Researcher: The target is N-acetylhexosamine 1-kinase from Erysipelothrix, possibly just one domain of it.

Target sequence: METIPQFHDTPARYLAFHRAILQNVATRKEQVSREIDFVLAREDFSHTLMDLQAAGELPLRVTHNDTKINNVLFDEKTNKALCVIDLDTVMPGLSVNDFGDAIRFGASTATEDERDLSNVHFDLELYKTYVKGYLSTCGQSLTKTEKAMLPTGAKMMTLECGMRFLADHLAGDVYFHISREGQNLDRARTQFRLVEEMEKSWGQMHIVVEQTH

Starting binder sequence: GRIRLVFTFRTRRRSVPFEAEVDEDDSAAVLAVLAGFVFHLGFYVGVLNAFEDRFERRGDRRPSFRRAYRFVEARLDRLERRYRRFVRRLRRRR

Backbone model:
């Protein structure tokens, strides 16, 4: 299975996160013990999508990373024997991870780096509008398991994004651009607040998918 | 054989054409990338339509909904640029 560059690999993000804690390069670990605990408490959840894919219950994902698309184009000669030309039959499901990343950003009531967490909410009406639009064009092509995993994709991508911001905070703000001190931590905290709100709305998030036509 | 795929995804405000020529000898990776573009174009256009419908039917202009709409527009614009680049590269290799 081709994998980490073409498939969001949240378990691999956890390995990097553990390394960032251990290294503690910016000596910030004690400042963020609650945030670290939040991420670590959800490590089992992080395997959910990868386990389903490995069991054959989710189709393989095509990545939209610009650097990886170029590699695919130029290595085609070794695999020319494939020949089915009906795009409907060749479509792995759209990435629940791409859906989830859109929800992470688009269903929040606040900006990504909001400092006042009382302003940060997961908006079910925004989520419902996204689900309606997504299923209106992609729904017939998605498997039953892919539809069932749309809420999981939303939570997974939000958790992964927050973990990446927190890991960069621990590393000394070296990967993401910041315009002020503490911005990566603010970003991480907004994502973790959204994860909490998704967990509180978990049943409704599934009902929305089940009832959307 | 060779198949030409021509789709147009539409919102109330724009048309997003998709054109690709697919050969049965094309690699699984090329076909998967093309399928990914079709799905993601459909995704973003479908979402834009859902927001546009809500704006027109309900007059919903809340700042969070307008921000979400602009976010999806930006994603679609970027995807269109990547799609056009990919198709140009595919044509040069053929």
């Amino acid at each position: 299975m081709e994998t980490i560059p073409q498939f969001h690999d949240t378990p691999a993000r956890y390995l990097a996160f553990h390394r960032a804690i251990l290294q503690n390069v910016a000596t910030r670990k004690e400042q963020v013990s609650r945030e670290i605990d939040f991420v670590l408490a959800r490590e089992d959840f992080s395997h959910t999508l990868m386990d389903l894919q490995a069991a054959g219950e989710l189709p393989l994902r095509v990545t939209h990373n610009d650097t990886k698309i170029n590699n695919v184009l130029f290595d085609e000669k070794t695999n020319k024997a494939l020949c089915v030309i009906d795009l409907d039959t060749v479509m792995p499901g759209l990435s629940v991870n791409d859906f989830g990343d859109a929800i992470r950003f688009g269903a929040s009531t606040a900006t990504e780096d909001e400092r006042d967490l009382s302003n940060v909410h997961f908006d079910l009406e925004l989520y419902k509008t996204y689900v309606k639009g997504y299923l209106s064009t992609c729904g017939q092509s998605l498997t039953k398991t892919e539809k069932a995993m749309l809420p999981t994709g939303a939570k997974m991508m939000t958790l992964e994004c927050g973990m990446r911001f927190l890991a960069d905070h621990l590393a000394g703000d070296v990967y993401f651009h910041i315009s002020r001190e503490g911005q990566n931590l603010d970003r991480a905290r907004t994502q973790f607040r959204l994860v909490e709100e998704m967990e509180k709305s978990w049943g409704q998030m599934h009902i929305v998918v089940e009832q959307t036509h | 054989g060779r198949i030409r795929l021509v789709f147009t995804f539409r919102t109330r405000r724009r048309s997003v054409p998709f054109e690709a020529e697919v050969d049965e000898d094309d690699s699984a990776a090329v076909l998967a990338v093309l399928a990914g573009f079709v799905f993601h174009l459909g995704f973003y256009v479908g979402v834009l339509n859902a927001f546009e419908d809500r704006f027109e039917r309900r007059g919903d202009r809340r700042p969070s909904f307008r921000r979400a709409y602009r976010f999806v527009e930006a994603r679609l614009d970027r995807l269109e640029r990547r799609y056009r680049r990919f198709v140009r590269r595919l044509r040069r290799r053929r």

Modeller: Every structure and binding effect discussed here is a computed prediction, not a measurement.

Researcher: Can you tell me whether Ala32Met/Ser64Gly in the binder improves or worsens binding to the target?

Modeller: It is predicted to worsen it, so the starting design remains the parent sequence. In the binder's first helix, Met32 rests against target Val62, which alanine only grazes. In the second, Gly64 loses serine's faint contact with target Asp123, and binder Arg57 ends up near the like-charged target Lys132. That repulsion, or glycine's tendency to loosen a helix, may outweigh the added packing.

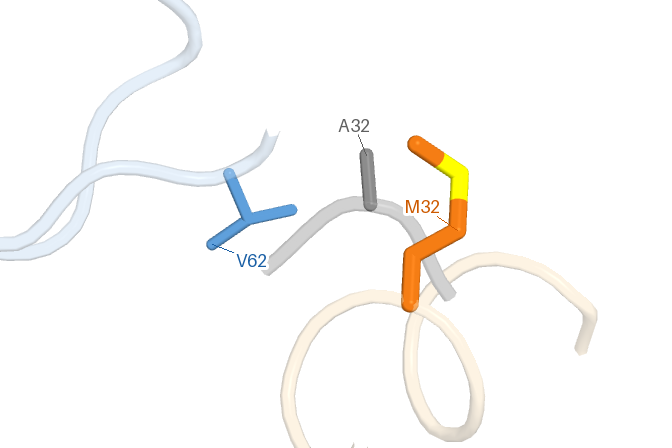
Ala32Met beside target Val62, with the old side chain gray, the new one orange and target residues blue. Here and below, any dashes link polar atoms that lie close in one sampled model; the text goes by what most predictions agree on, which may be fewer bonds.

Researcher: Does Gly46Arg/Ser64Asp reduce the binder's affinity for the target?

Modeller: Yes, the predicted reduction is large, and no reliable bound arrangement emerges. In the parent sequence, Gly46 of the first helix lies close to target Gly133, Ser136 and Thr137, probably leaving little room for arginine. Asp64 would also bring a negative charge near target Asp123. Either could be responsible, and neither is kept.

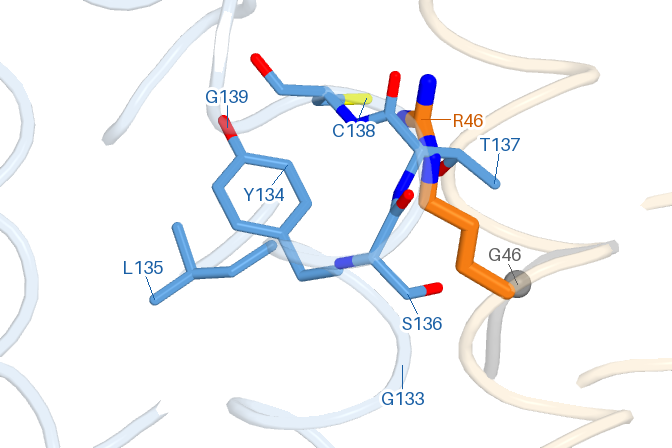
Gly46Arg, laid onto the earlier design's pose, with target residues Gly133 through Gly139.

Researcher: With Asp23Leu/Asp26Gln, is binding tightened or loosened?

Modeller: Seemingly neither in the prediction, and the parent sequence stands. Binder position 23 is in a strand and 26 in a loop, and neither has a lasting contact with the target before or after. The binder shifts, but these negative charges appear dispensable.

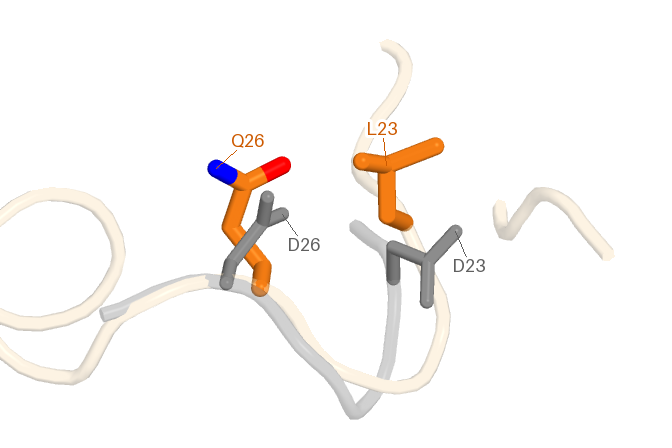
Asp23Leu/Asp26Gln, with the old binder laid onto the new pose and no target residue near enough to draw.

Researcher: Tighter or looser binding after Asp25Glu/Arg85Ala?

Modeller: Neither, really, as modelled. Binder position 25, in a loop, and 85, in the second helix, make no consistent target contact in either form. A salt bridge appears between binder Arg62 and target Asp123, but brings no evident benefit, and the variant is set aside.

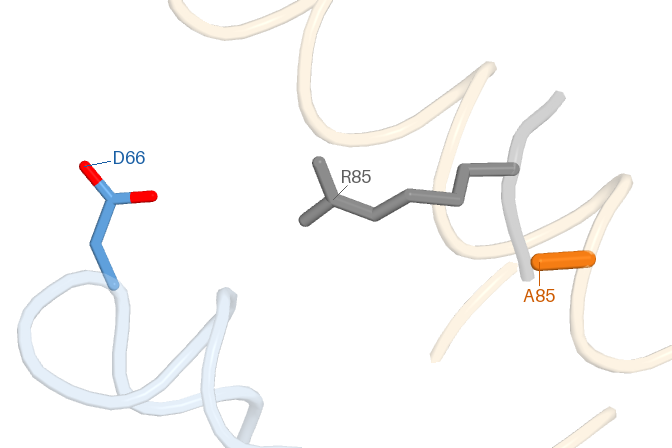
Arg85Ala, shown with target Asp66.

Researcher: Does Ala35Leu/Phe51Met improve or worsen binding?

Modeller: It is predicted to worsen it greatly, so both are dropped. In the binder's first helix, Phe51 lies against target Leu126, Thr129 and Tyr130, whereas methionine retains only Thr129. The binder moves and its Phe65 leaves target Glu125, though it picks up contacts with target Asp123 and Thr109. Position 35 never engages the target, but a bulkier leucine could disturb the binder's own packing, so I cannot blame methionine alone.

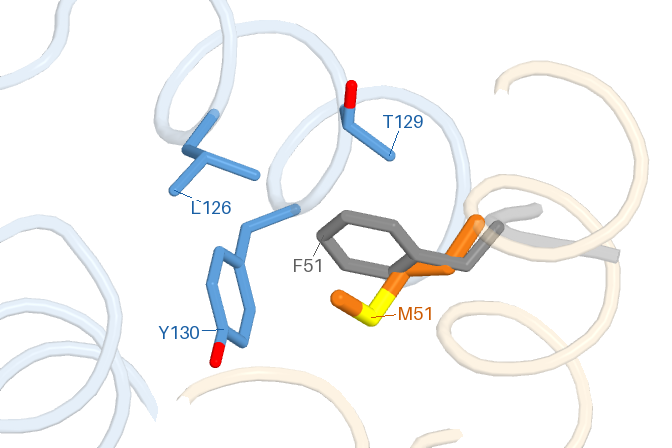
Phe51Met with target Leu126, Thr129 and Tyr130.

Researcher: Does Phe51Leu/Phe71Ala reduce affinity?

Modeller: No, predicted affinity stays about level, and the parent sequence is unchanged. Binder Leu51 also retains only target Thr129, while Ala71, in the second helix, keeps target Phe105 and loses Ala102. New contacts from binder Ala68 to target Leu126, and binder Arg75 to target Phe105, may compensate. Neither ring seems essential here, so lost contacts at 51 probably don't explain the methionine variant by themselves.

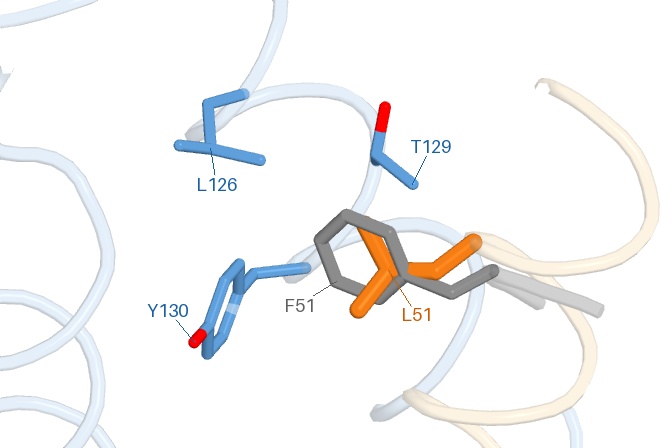
Phe51Leu with target Leu126, Thr129 and Tyr130.

Researcher: With Ser27Arg/Val33Ile, is binding tightened or loosened?

Modeller: Neither, by the look of the prediction, so they are not retained. Arg27, in a binder loop, gives up serine's glancing contact with target Asn79. As the binder shifts, Ile33 in the first helix brushes target Leu87 and Val90 as well as Val62. These hydrophobic contacts are presumably too light to matter.

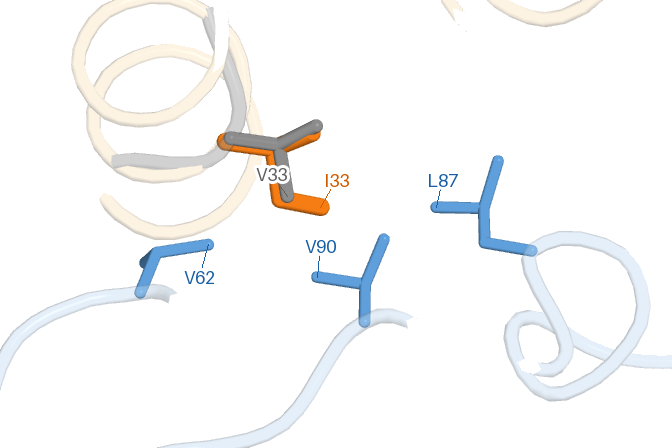
Val33Ile with target Val62, Leu87 and Val90, the old binder laid onto the new pose.

Researcher: Tighter or looser after Val30Ala/Phe39Ile?

Modeller: Looser, in the model, and the parent sequence stays. Both are in the binder's first helix, where position 30 has no stable target contact. Phe39 sits against target Cys138, but isoleucine only skims it and Leu87. The binder shifts, parting its Phe43 from target Phe99 and its Arg82 from target Asp66. The shorter, branched side chain at 39 may fill this hydrophobic site poorly, although Ala30 could contribute.

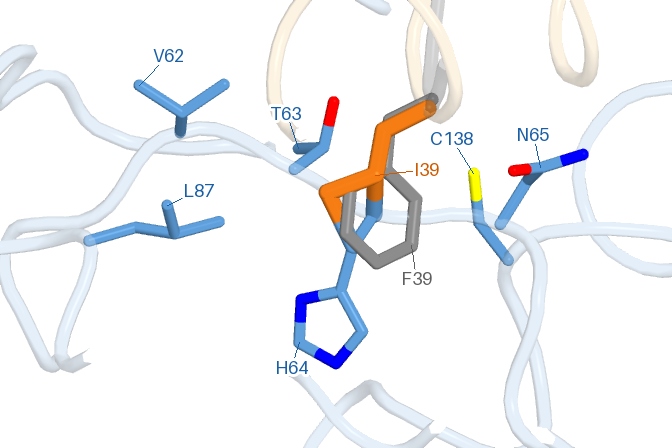
Phe39Ile with target residues including Leu87 and Cys138, the old binder laid onto the new pose.

Researcher: Can you tell me whether Gly42Ala/Arg82Asp improves or worsens binding?

Modeller: It improves predicted binding, and this variant becomes the parent sequence. Binder Ala42 preserves glycine's backbone hydrogen bond to target Thr137, and alanine may steady the first helix. In the second, Asp82 gives up arginine's salt bridge with target Asp66 and most of its contact with target His64. However, the binder repositions, and its Arg75 is no longer near target Arg104. Relief of that repulsion may help, but the credit cannot be divided between the replacements.

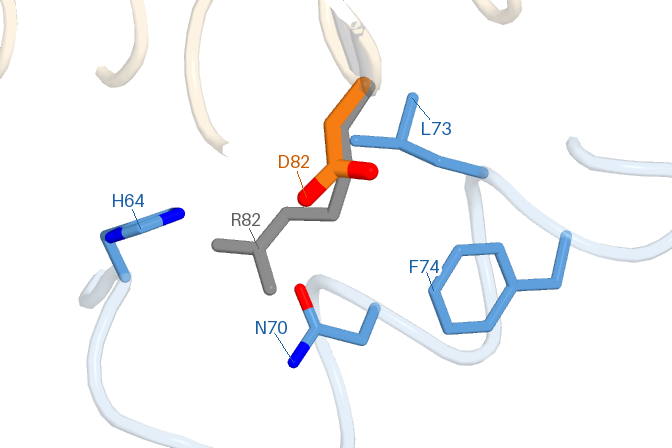
Arg82Asp with target His64, Asn70, Leu73 and Phe74, the old binder laid onto the new pose.

Researcher: Does Ala32Glu/Val72Thr reduce affinity?

Modeller: No, it raises the computed affinity, and both join the parent sequence. Binder Glu32, like alanine, only grazes target Val62. In the second helix, Val72 rests on target Tyr130, while the similarly sized threonine offers a hydroxyl and hydrogen bonds to it. With a shift in position, binder Asp53 forms a salt bridge with target Lys132, and binder Phe71 reaches target Gly106. The polar pairings plausibly explain the gain, even though binder Arg75 is back near target Arg104.

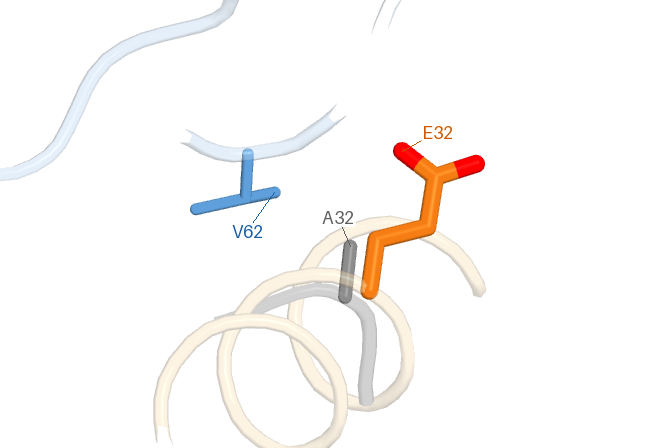
Ala32Glu beside target Val62.

Researcher: With Asp23His/Arg92Ala, is binding tightened or loosened?

Modeller: Seemingly neither, as computed, so we keep the parent sequence. Binder position 23 again stays clear of the target, as does 92 at the end of the second helix. The binder moves, but neither replacement makes or breaks a contact of its own.

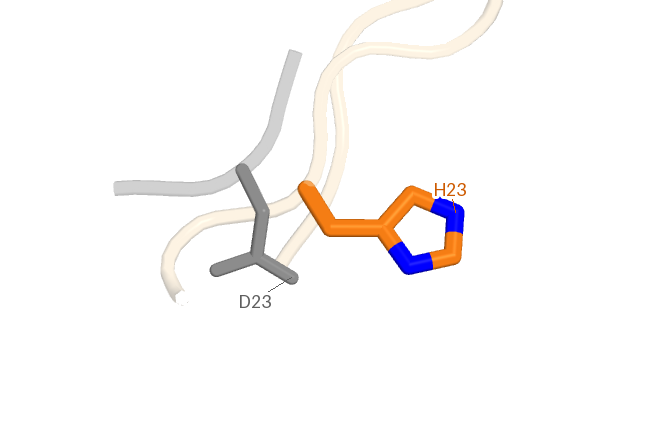
Asp23His, with no target residue close enough to draw.

Researcher: Tighter or looser after Ser64Ala/Leu79Val?

Modeller: Neither, really, in the prediction, and neither is carried forward. In the binder's second helix, Ala64 trades a light touch on target Asp123 for equally light ones on Ser108 and Thr109, staying near Leu126. Val79 meets target His64 as leucine does, while binder Phe43 loses target Asp98. The serine hydroxyl therefore looks unnecessary.

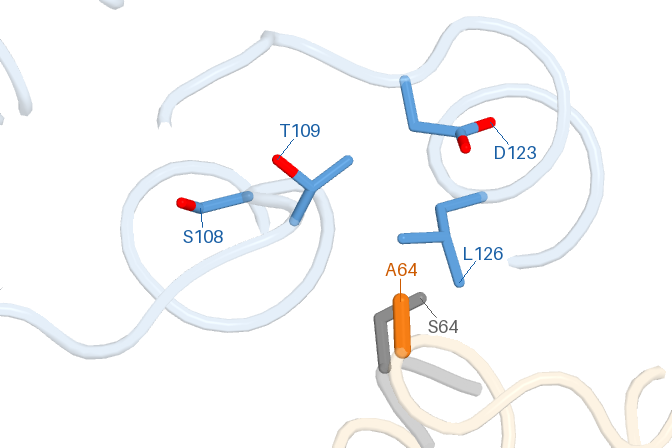
Ser64Ala with target Ser108, Thr109, Asp123 and Leu126.

Researcher: Does Arg58Gln/Leu79Val improve or worsen binding?

Modeller: Neither; the prediction looks neutral, leaving the parent sequence in place. Gln58, in the binder's first helix, loses arginine's marginal contact with target Glu125. The binder shifts, and this time its Val79 only skims target His64. Both valine variants suggest that position 79 tolerates a smaller hydrophobic side chain.

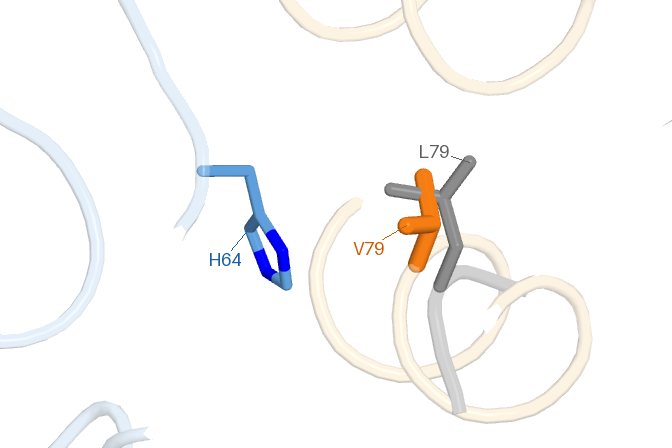
Leu79Val beside target His64.

Researcher: Does His40Glu/Phe43Met reduce affinity?

Modeller: Yes, the model shows a steep reduction, and both are discarded. In the binder's first helix, His40 nestles against target Thr63, His64 and Asp98, hydrogen bonding to Asp98 and the His64 backbone. Glutamate still bonds to His64, but sets a negative charge beside Asp98. Binder Met43 keeps target Tyr134 and gains Cys138, yet loses phenylalanine's contacts with Asp98 and Phe99. The binder shifts, and its Asp53 salt bridge to target Lys132 breaks. Repulsion and lost aromatic packing are both plausible causes.

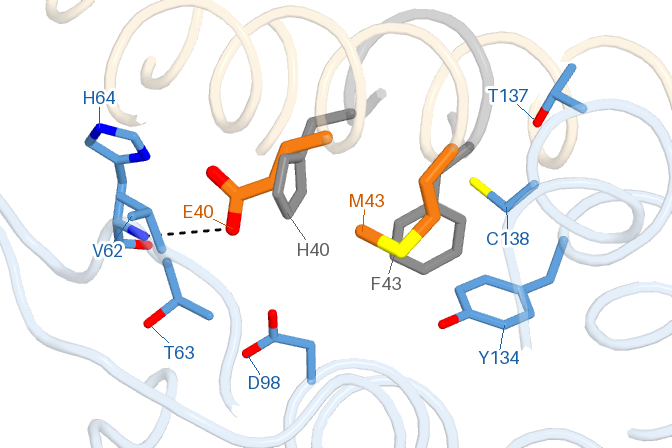
His40Glu/Phe43Met with target residues including His64, Asp98, Tyr134 and Cys138.

Researcher: With Phe51Asp/Phe65Trp, is binding tightened or loosened?

Modeller: Greatly loosened, by the look of the prediction, which yields no trustworthy complex. The parent sequence stays. Binder Phe51 covers target Leu126, Thr129 and Tyr130, and binder Phe65, in the second helix, adjoins it on target Glu125 and Leu126. Aspartate would put a charge on a largely hydrophobic patch, unlike the tolerated leucine, and tryptophan may crowd the same area.

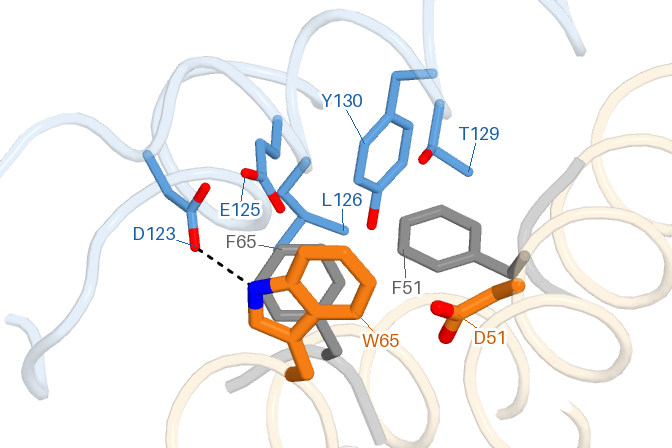
Phe51Asp/Phe65Trp with target Asp123, Glu125, Leu126, Thr129 and Tyr130.

Researcher: Tighter or looser after Phe71Val/Asp82Leu?

Modeller: Neither, as modelled, so the variant is not adopted. Binder Val71 holds target Phe105 but loses Ala102 and Gly106, and binder Leu82 drops aspartate's faint contacts with target His64 and Thr89. After a shift, binder Phe37 meets target His64 and makes a backbone hydrogen bond to it, perhaps offsetting the losses. Aspartate itself does not seem required at 82.

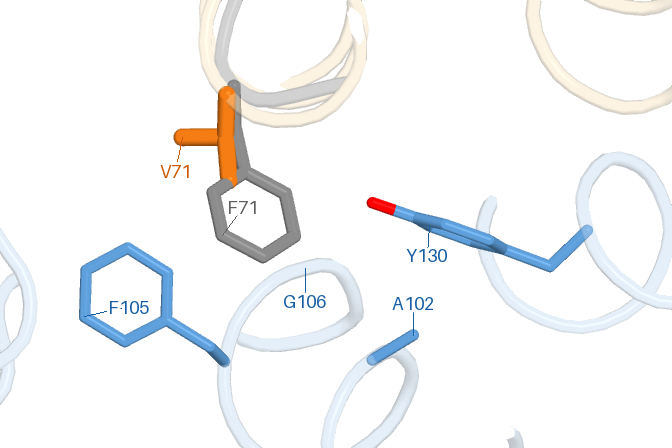
Phe71Val with target Ala102, Phe105, Gly106 and Tyr130.

Researcher: Can you tell me whether Ala68Leu/Phe71Leu improves or worsens binding?

Modeller: It worsens predicted binding, and the parent sequence stands. In the binder's second helix, Leu68 adds target Gly106 and Leu126 to alanine's contact with Tyr130, while Leu71 keeps only target Phe105. The first helix gains some contacts, but binder Phe39 loses target Tyr134, and binder Phe43 loses target Asp98 and Phe99. Since variants with alanine or valine at 71 are neutral, I suspect the bulk at 68 unseats the neighbouring helix, though no variant isolates it.

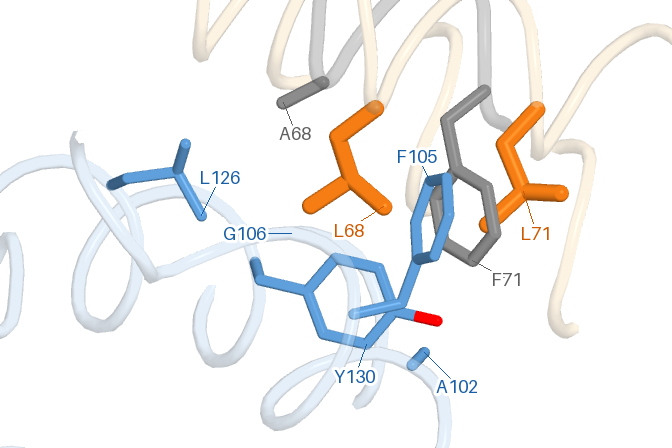
Ala68Leu/Phe71Leu with target Ala102, Phe105, Gly106, Leu126 and Tyr130.

Researcher: Which design comes out best overall?

Modeller: The one carrying Ala32Glu/Gly42Ala/Val72Thr/Arg82Asp. It is predicted to bind better than the starting design, with a confidently modelled interface.

Final binder sequence: GRIRLVFTFRTRRRSVPFEAEVDEDDSAAVLEVLAGFVFHLAFYVGVLNAFEDRFERRGDRRPSFRRAYRFTEARLDRLERDYRRFVRRLRRRR

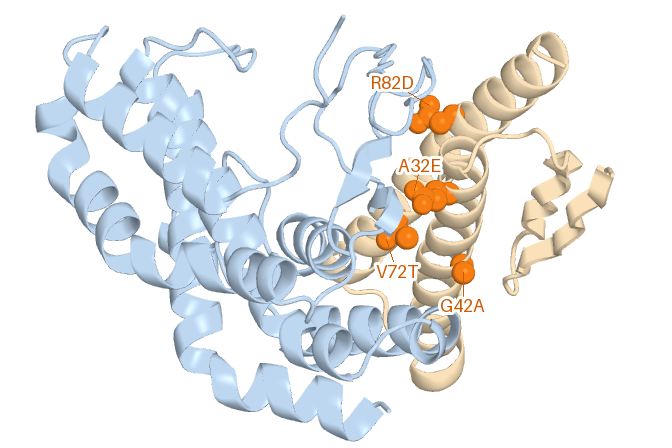
The whole final complex, with the target pale blue, the binder pale orange and side chains that differ from the start as orange spheres.

Researcher: What does this target want from a binder?

Modeller: The predictions favor two helices with a hydrophobic centre and matched polar groups around it. On the binder's first helix, they favor aromatic Phe39 and Phe43 against target Tyr134, Cys138 and Phe99, with His40 hydrogen bonding to target Asp98. Binder Val47 and Ala50 continue that surface along target Thr129, Tyr130 and Gly133. Binder position 51 suits phenylalanine or leucine, beside Phe65 on target Leu126, while 71 and 79 can accept smaller hydrophobic residues.

Small side chains are favored at binder positions 42, 46, 64 and 68, with serine or alanine at 64, and threonine at 72 supplies a hydroxyl for target Tyr130. In the final model, binder Asp53 pairs with target Lys132, binder Arg54 with target Glu125, and binder Arg75, Arg78 and Arg89 with the target's acidic Asp101, Asp66 and Asp86.

Because the replacements come in pairs, the cautions are inferences. The predictions argue against bulk at binder positions 46 and 68, negative charge at 40, 51 or 64, and giving up the rings at 39 and 43. They show little to gain from changing binder positions that stay clear of the target, such as 23, 25, 26 and 92.